The nanobody described here covered a surface made mostly of β-strands on the Fe-S cluster assembly iron-binding protein IscA from Propionibacteriales. Hydrophobic side chains lay there alongside acidic and other polar ones, with a few helix and loop residues completing the site. All structures and binding outcomes below came from computation, and none was measured in an experiment.

Target sequence: MFSQFSQGAILLALTSNAALVIQSLTNSPDLPGSAGLRITALPEDQQSLSLAVAPEPAAGDTVVEEQGARVFLEPSASSMLDQMVLDAEVDAQGSVQFFLGTQSGGPSPSDDGAPA

Starting nanobody: QVQLQESGGGLVQPGGSLRLSCAASGFTISNSSMSWVRQAPGEGREWVSYITAFKGVKYYARSVKGRFTIARDNVKNTLYLLMDSLKSDDTAVYYCARIENSPDLLWIKIHWGQGTQVTVSS

Predicted starting complex, target first:
């Protein structure tokens, strides 16, 4: 029996930390309100992802919008990041690191992990 | 040039323990986000554990939490995965991975090791 939820596309998920970092990168007075973080796979190096602030998604991008953050996934990046979690950490000097994990085996709502 | 070389895999009985090592060269492990990823035959890759670059916060997949421990040895520039209470479901090739972020956040790159086989069999 098919439910009408359809697609069933499992998209990249964002932790609260990642969402806040992406908002801070994309909420500039010099950028439109539609701006987001665009992620593309590099064609010569299938293990590399390019990150860029973009004013809008490109044609064919998958848009993930969570917690006030917008992420635009090029089709090949969307495939690579399907069912994954993007996390972020900020150090005392304001430097940012992104991290990738998997949603499978992820914690239940009360498990430890990145605090909110 | 970044290189990652895993070792310490092998055949072990259920309930046994192993310590995997990942010797890193071409970068300083203490400043890097590091991960252990495994791939069982016919399966996709599963992120098992990662440790964050700045604060050293450790995360584990639910399937290994409480049994596996990720650790960095900054003197030897080596990442470890201490695996206890091994089960047949832990049988996989285990890869060390570095997640490199550019300073300007224009890209991230995943550097993979060659992998080390872990087989848990009675």
């Amino acid at each position: 029996m098919f439910s009408q939820f359809s697609q069933g596309a499992i998209l990249l998920a964002l932790t609260s930390n990642a969402a806040l970092v992406i908002q801070s990168l994309t909420n500039s007075p010099d950028l439109p309100g539609s701006a987001g973080l665009r992620i593309t796979a590099l064609p010569e190096d299938q293990q590399s992802l390019s990150l860029a602030v973009a004013p809008e998604p490109a044609a064919g991008d998958t848009v993930v919008e969570e917690q006030g953050a917008r992420v635009f996934l090029e089709p090949s990046a969307s495939s690579m990041l399907d069912q994954m979690v993007l996390d972020a950490e900020v150090d005392a000097q304001g430097s940012v690191q992104f991290f990738l994990g998997t949603q499978s085996g992820g914690p239940s709502p009360s498990d430890d992990g990145a605090p909110a | 040039q970044v290189q990652l070389q895993e070792s310490g895999g092998g055949l072990v009985q259920p309930g046994g323990s192993l310590r995997l090592s990942c010797a890193a060269s071409g970068f300083t492990i203490s400043n890097s986000s590091m991960s252990w990823v495994r791939q069982a035959p016919g399966e996709g890759r599963e992120w098992v554990s990662y440790i964050t670059a700045f604060k050293g916060v450790k995360y584990y997949a639910r399937s290994v939490k409480g049994r596996f421990t990720i650790a960095r040895d900054n003197v030897k520039n080596t990442l470890y995965l201490l695996m206890d209470s091994l089960k047949s479901d832990d049988t996989a090739v285990y890869y060390c991975a570095r997640i490199e972020n550019s300073p300007d956040l224009l890209w991230i790159k995943i550097h993979w090791g060659q992998g080390t086989q872990v087989t848990v069999s009675s």

Residues are numbered sequentially along each chain, not by an antibody scheme. At the start, the binder's CDR2 met the target around Asp87, Glu89 and Phe99, while CDR3 paired its backbone with target Gln47, Leu49 and Leu51. Each design was made from the baseline, meaning the best design up to that point, and compared with it.

The replacement p.Tyr59Phe, in CDR2, reduced predicted binding. Binder Tyr59 had only grazed target Asp87, and the variant could not be placed reliably on the target. Phenylalanine differs only in lacking the hydroxyl, which suggested a use for that group, although so faint a contact did not explain the loss.

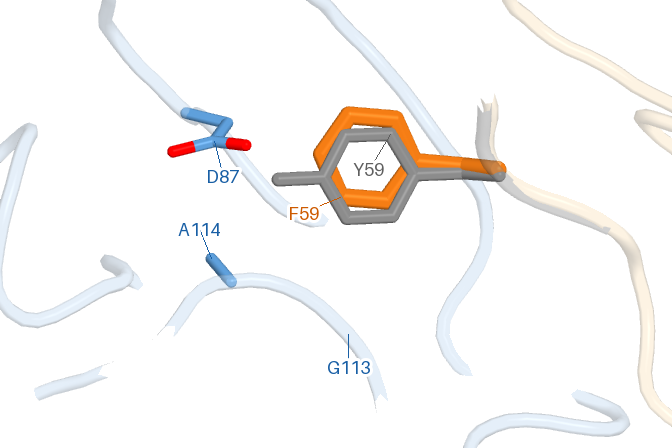
The p.Tyr59Phe replacement overlaid on the baseline pose near target Asp87, with the old side chain gray, the new one orange and target residues blue. These views use one predicted model apiece and draw its polar contacts as dashes; only those that persist from model to model count as bonds in the text.

With p.Ile108Trp in CDR3, the nanobody was less likely to bind, by the model. Binder Ile108 had formed a backbone-to-backbone hydrogen bond with target Leu49 and rested against Leu49 and Leu51. The new contacts were uncertain, but the indole may have been too bulky to fit there with the backbones still paired.

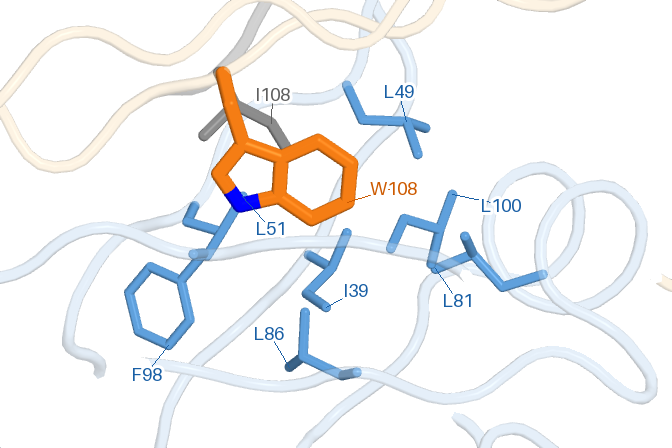
The p.Ile108Trp replacement among target Leu49, Leu51, Phe98 and Leu100.

The pair p.Tyr50Phe + p.Trp107Arg, spanning CDR2 and CDR3, was predicted to impair binding. Binder Tyr50 had hydrogen-bonded to target Asp87 and leaned on Phe99, whereas binder Trp107 had merely brushed target Leu49, Ser50 and Leu51. No dependable pose emerged. Losing the hydroxyl or putting a charge near the leucines could each have been costly, and the two were not tried separately.

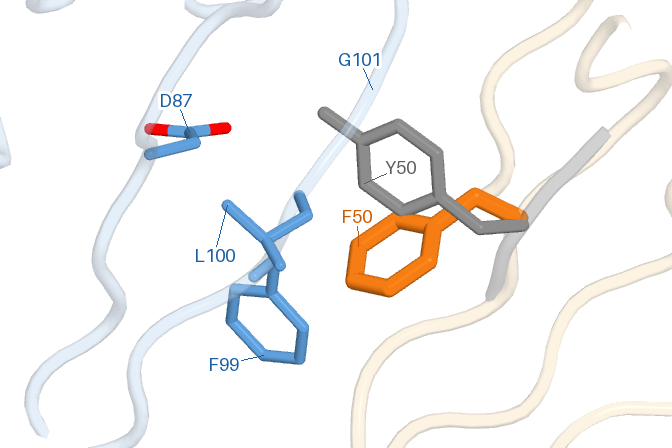
The p.Tyr50Phe replacement overlaid on the baseline pose, with target Asp87, Phe99, Leu100 and Gly101.

Predicted binding was reduced by p.Asn101Tyr in CDR3. Binder Asn101 had sat against target Gln97 and Phe98, hydrogen-bonding to Gln97 and to the backbone of Phe98. The variant's position was unresolved, but a large ring with a distant hydroxyl probably could not reproduce those close polar contacts.

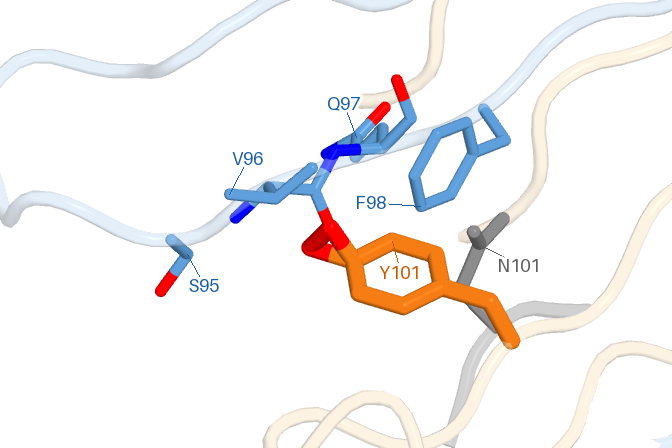
The p.Asn101Tyr replacement beside target Ser95, Val96, Gln97 and Phe98.

At the same position, p.Asn101Leu made binding less likely in the model. Leucine is near asparagine in size, but its side chain cannot hydrogen-bond to target Gln97 or the Phe98 backbone. Although no trustworthy structure resulted, the comparison suggested that polarity mattered here.

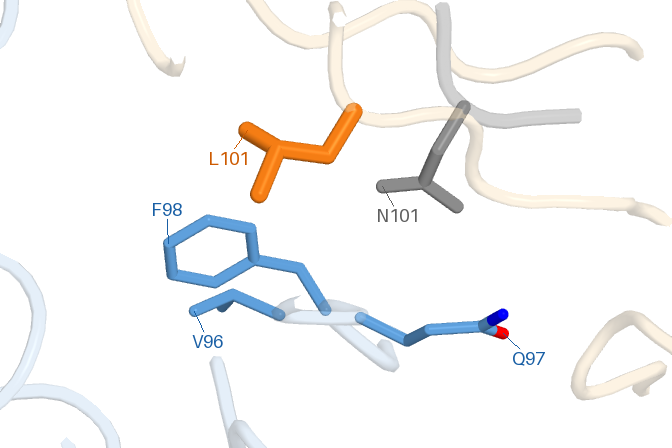
The p.Asn101Leu replacement with target Val96, Gln97 and Phe98.

A design carrying p.Leu105Gly + p.Ile108Leu, both in CDR3, had reduced predicted binding. Binder Leu105 had covered a hydrophobic patch of target Leu25, Val96 and Phe98, and binder Ile108 had lain against target Leu49 and Leu51. Glycine removed a side chain and added flexibility, while leucine moved a branch point. Either might have loosened the packing, but the new arrangement remained unclear.

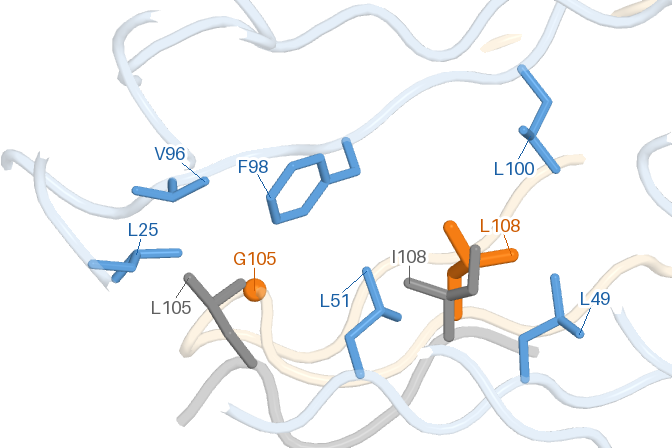
The p.Leu105Gly + p.Ile108Leu replacements near target Leu25, Leu49, Leu51, Val96 and Phe98.

The CDR3 replacement p.Lys109Pro was predicted to impair binding severely. Binder Lys109 had made a salt bridge with target Asp45 and contacted Ser48, and both its neighbours were paired with the target backbone. The model gave no reliable placement. Besides removing the charge, proline restricts the backbone and may have distorted this paired stretch.

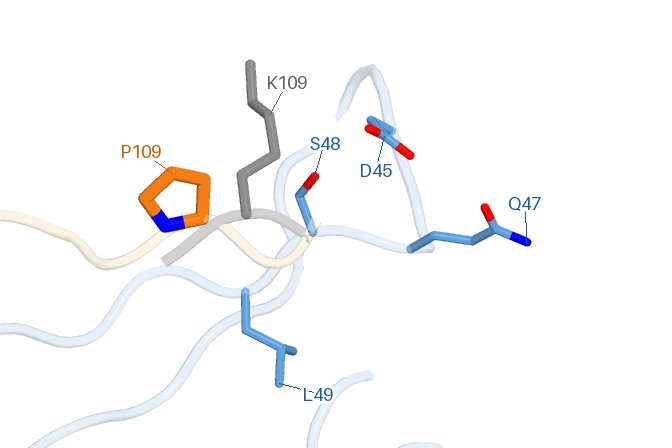
The p.Lys109Pro replacement alongside target Asp45, Gln47, Ser48 and Leu49.

In CDR2, p.Tyr59Glu left the nanobody less likely to bind, by the model. It exchanged a ring that had lightly touched target Asp87 for a carboxylate, whose contacts could not be established. Charge repulsion was possible, but since neutral phenylalanine had also fared worse, loss of the tyrosine's hydroxyl-bearing ring was a reading that fitted both.

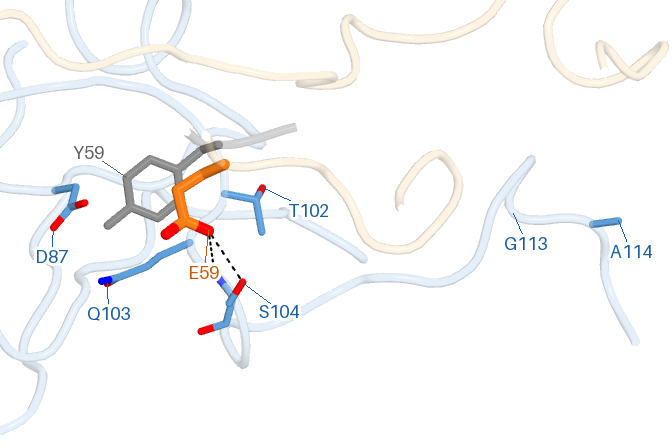
The p.Tyr59Glu replacement with target Asp87, Thr102, Gln103 and Ser104.

Introducing p.Asn101Pro into CDR3 greatly reduced predicted binding. Proline has no side-chain group to take over the asparagine's hydrogen bonds to target Gln97 and Phe98, and no convincing complex was obtained. Its ring may also have bent the loop, which would account for a larger loss than with tyrosine or leucine.

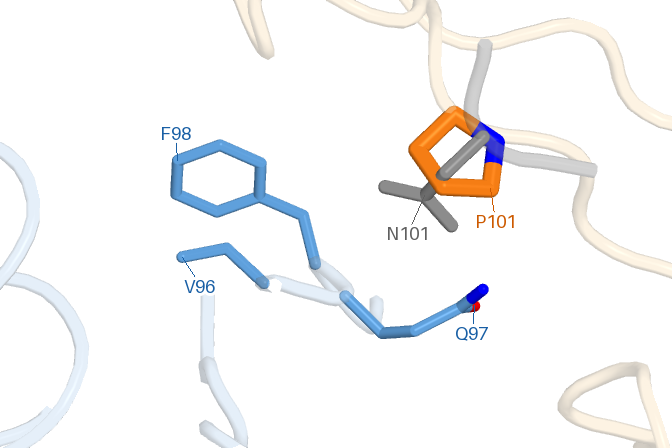
The p.Asn101Pro replacement overlaid on the baseline pose beside target Val96, Gln97 and Phe98.

Together, p.Phe54Tyr + p.Trp107Tyr were predicted to impair binding. In CDR2, binder Phe54 had nestled among target Glu89, Val90, Asp91, Ser95, Val96 and Gln97, with its backbone hydrogen-bonded to Glu89. An added hydroxyl might have fitted poorly in that space. However, the pose was uncertain, and a cost from replacing Trp107 in CDR3 could not be excluded, despite its marginal contact with the target.

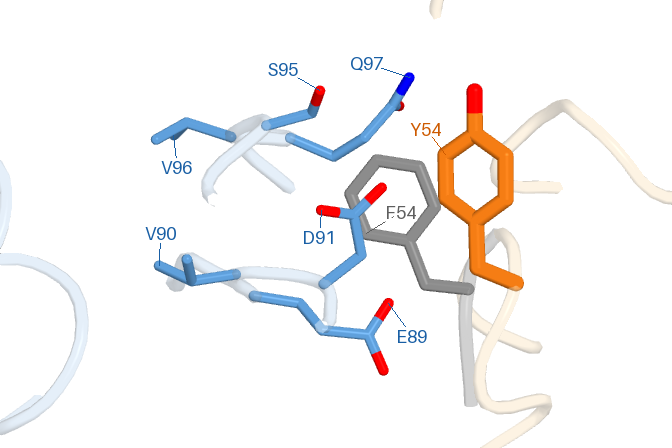
The p.Phe54Tyr replacement overlaid on the baseline pose among target Glu89, Val90, Asp91 and Gln97.

The single replacement p.Phe54Arg reduced predicted binding. Arginine might seem suited to target Glu89 and Asp91, yet the model found no settled position for this design. The site appeared to favor the close packing of a flat, nonpolar ring over a complementary charge.

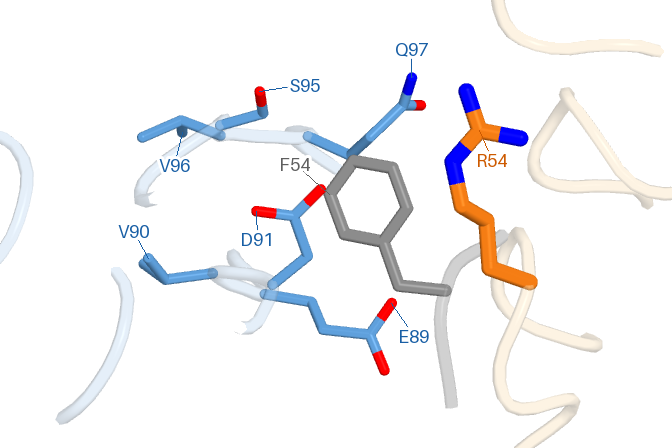
The p.Phe54Arg replacement overlaid on the baseline pose near target Glu89, Asp91, Ser95 and Gln97.

By the model, p.Lys109Ser made the nanobody less likely to bind. Serine is short and uncharged, so it could not keep the lysine's salt bridge to target Asp45, and its own contacts were undetermined. The loss was milder than with proline, perhaps because serine still allowed an extended backbone.

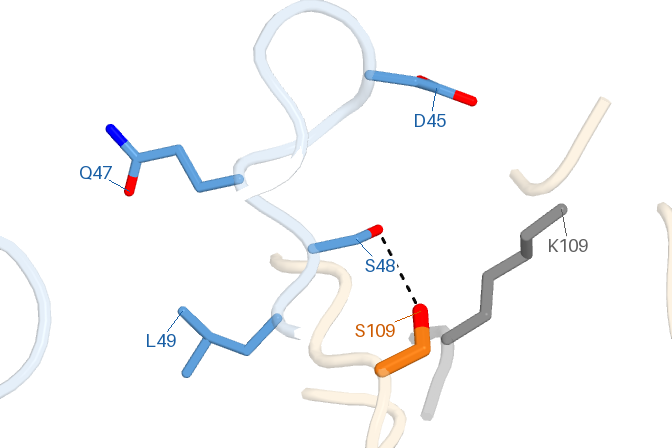
The p.Lys109Ser replacement with target Asp45, Gln47, Ser48 and Leu49.

In CDR1, p.Ser33Asn was predicted to impair binding. Binder Ser33 had rested against target Phe99, and the larger amide may have crowded that ring, though there was no reliable pose to confirm it. The starting nanobody remained the baseline.

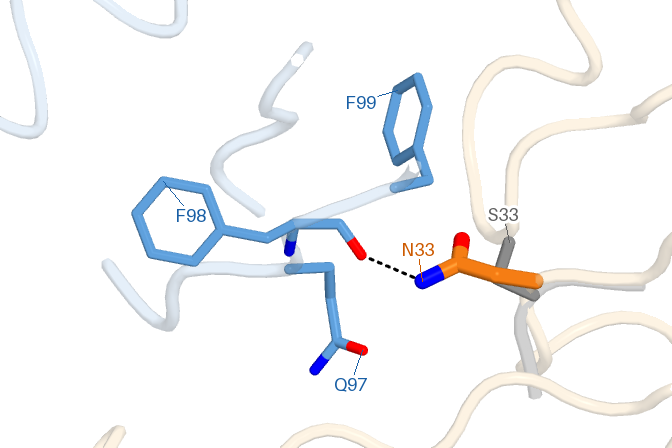
The p.Ser33Asn replacement near target Gln97, Phe98 and Phe99.

The combination p.Ser33Gly + p.Leu106Ser, in CDR1 and CDR3, greatly improved predicted binding. Where binder Ser33 had pressed on target Phe99, Gly33 only skimmed Gln97 and Phe99. Binder Ser106 kept the leucine's backbone pairing with target Leu51 but not its backbone hydrogen bond to Ser50. Elsewhere, binder Ile108 traded packing on target Leu49 for Phe98, binder Asn101 no longer lay against target Phe98, and binder Lys109 came away from target Ser48.

Smaller side chains may have let the loops settle differently, in keeping with the poorer result for asparagine at position 33. Still, the contacts did not readily explain so large a gain, and neither replacement could be credited alone. Both were carried into the new baseline.

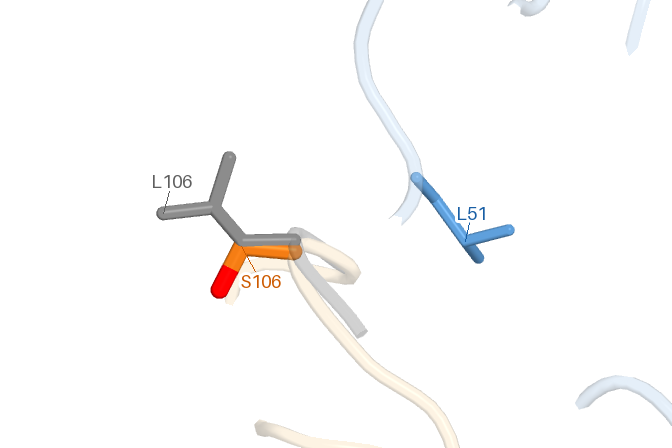
The p.Leu106Ser replacement beside target Leu51.

Adding p.Asn31Ser in CDR1 made the nanobody more likely to bind, by the model. Binder Asn31 had scarcely reached target Gln97, whereas Ser31 hydrogen-bonded to it through the binder backbone. The smaller side chain may therefore have helped by letting the main chain approach. This replacement joined the baseline.

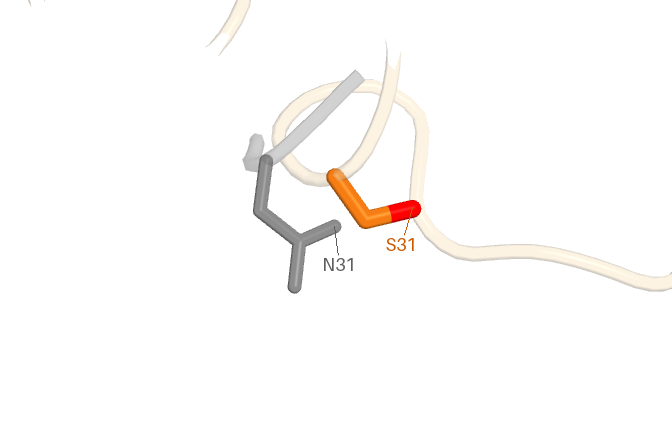
The p.Asn31Ser replacement, with no target residue close enough to be drawn.

On that background, p.Asn101Thr in CDR3 was predicted to improve binding. In the baseline, binder Asn101 lay against target Gln97 and, once again, Phe98, with a hydrogen bond to the Phe98 backbone. Thr101 did the same, while binder Ser31 lost its bond to target Gln97 and binder Leu105 lost its packing against target Phe98. The contacts thus left the gain unexplained. Unlike tyrosine, leucine and proline, threonine is both compact and polar, and its β-branch may have steadied the loop. The replacement was kept.

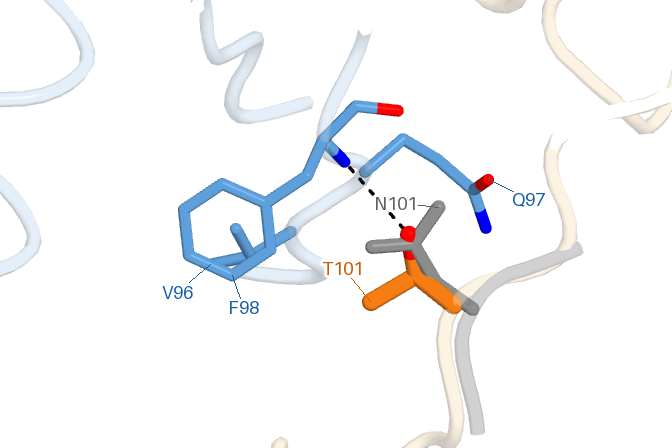
The p.Asn101Thr replacement with target Val96, Gln97 and Phe98.

The best design overall carried p.Asn31Ser + p.Ser33Gly + p.Asn101Thr + p.Leu106Ser. Its predicted binding was greatly improved over the start, and its interface was modelled with confidence.

Final nanobody: QVQLQESGGGLVQPGGSLRLSCAASGFTISSSGMSWVRQAPGEGREWVSYITAFKGVKYYARSVKGRFTIARDNVKNTLYLLMDSLKSDDTAVYYCARIETSPDLSWIKIHWGQGTQVTVSS

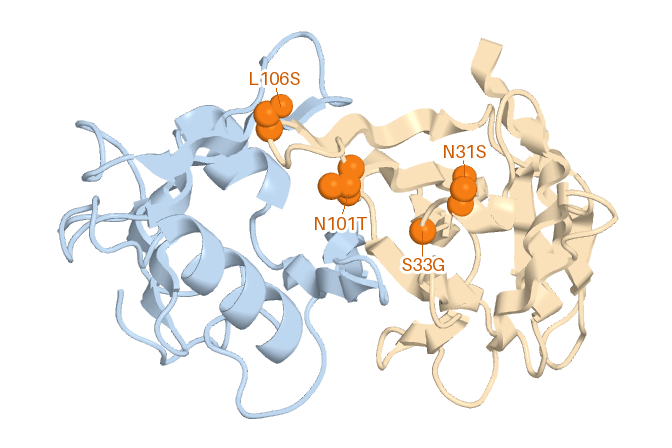
The whole final complex, with the target pale blue, the binder pale orange and side chains that differ from the start as orange spheres.

Against this target, the predictions favored a CDR3 whose backbone at binder positions 106, 108 and 110 paired with target Leu51, Leu49 and Gln47, respectively. Aliphatic side chains supported that pairing, with binder Leu105 on target Leu25 and Val96, and binder Ile108 on target Leu51 and Phe98. Position 101 did best with a compact hydrogen-bonding residue, especially threonine. Lysine was preferred at 109, although its salt bridge was not among the final contacts, and the best design had small residues at 31, 33 and 106.

In CDR2, the favored design directed hydrogen bonds from binder Tyr50 and Thr52 to target Asp87 and Glu89, and kept a plain phenyl ring at 54. Binder Tyr59 ultimately contacted target Val85 and Gly101 and bonded to the Thr102 backbone, while framework Trp47 covered target Met84, Leu100 and Gly101. The predictions argued against extra bulk at 33 or 108, large or nonpolar residues at 101, arginine at 54, phenylalanine or glutamate at 59 and, most strongly, proline at 101 or 109.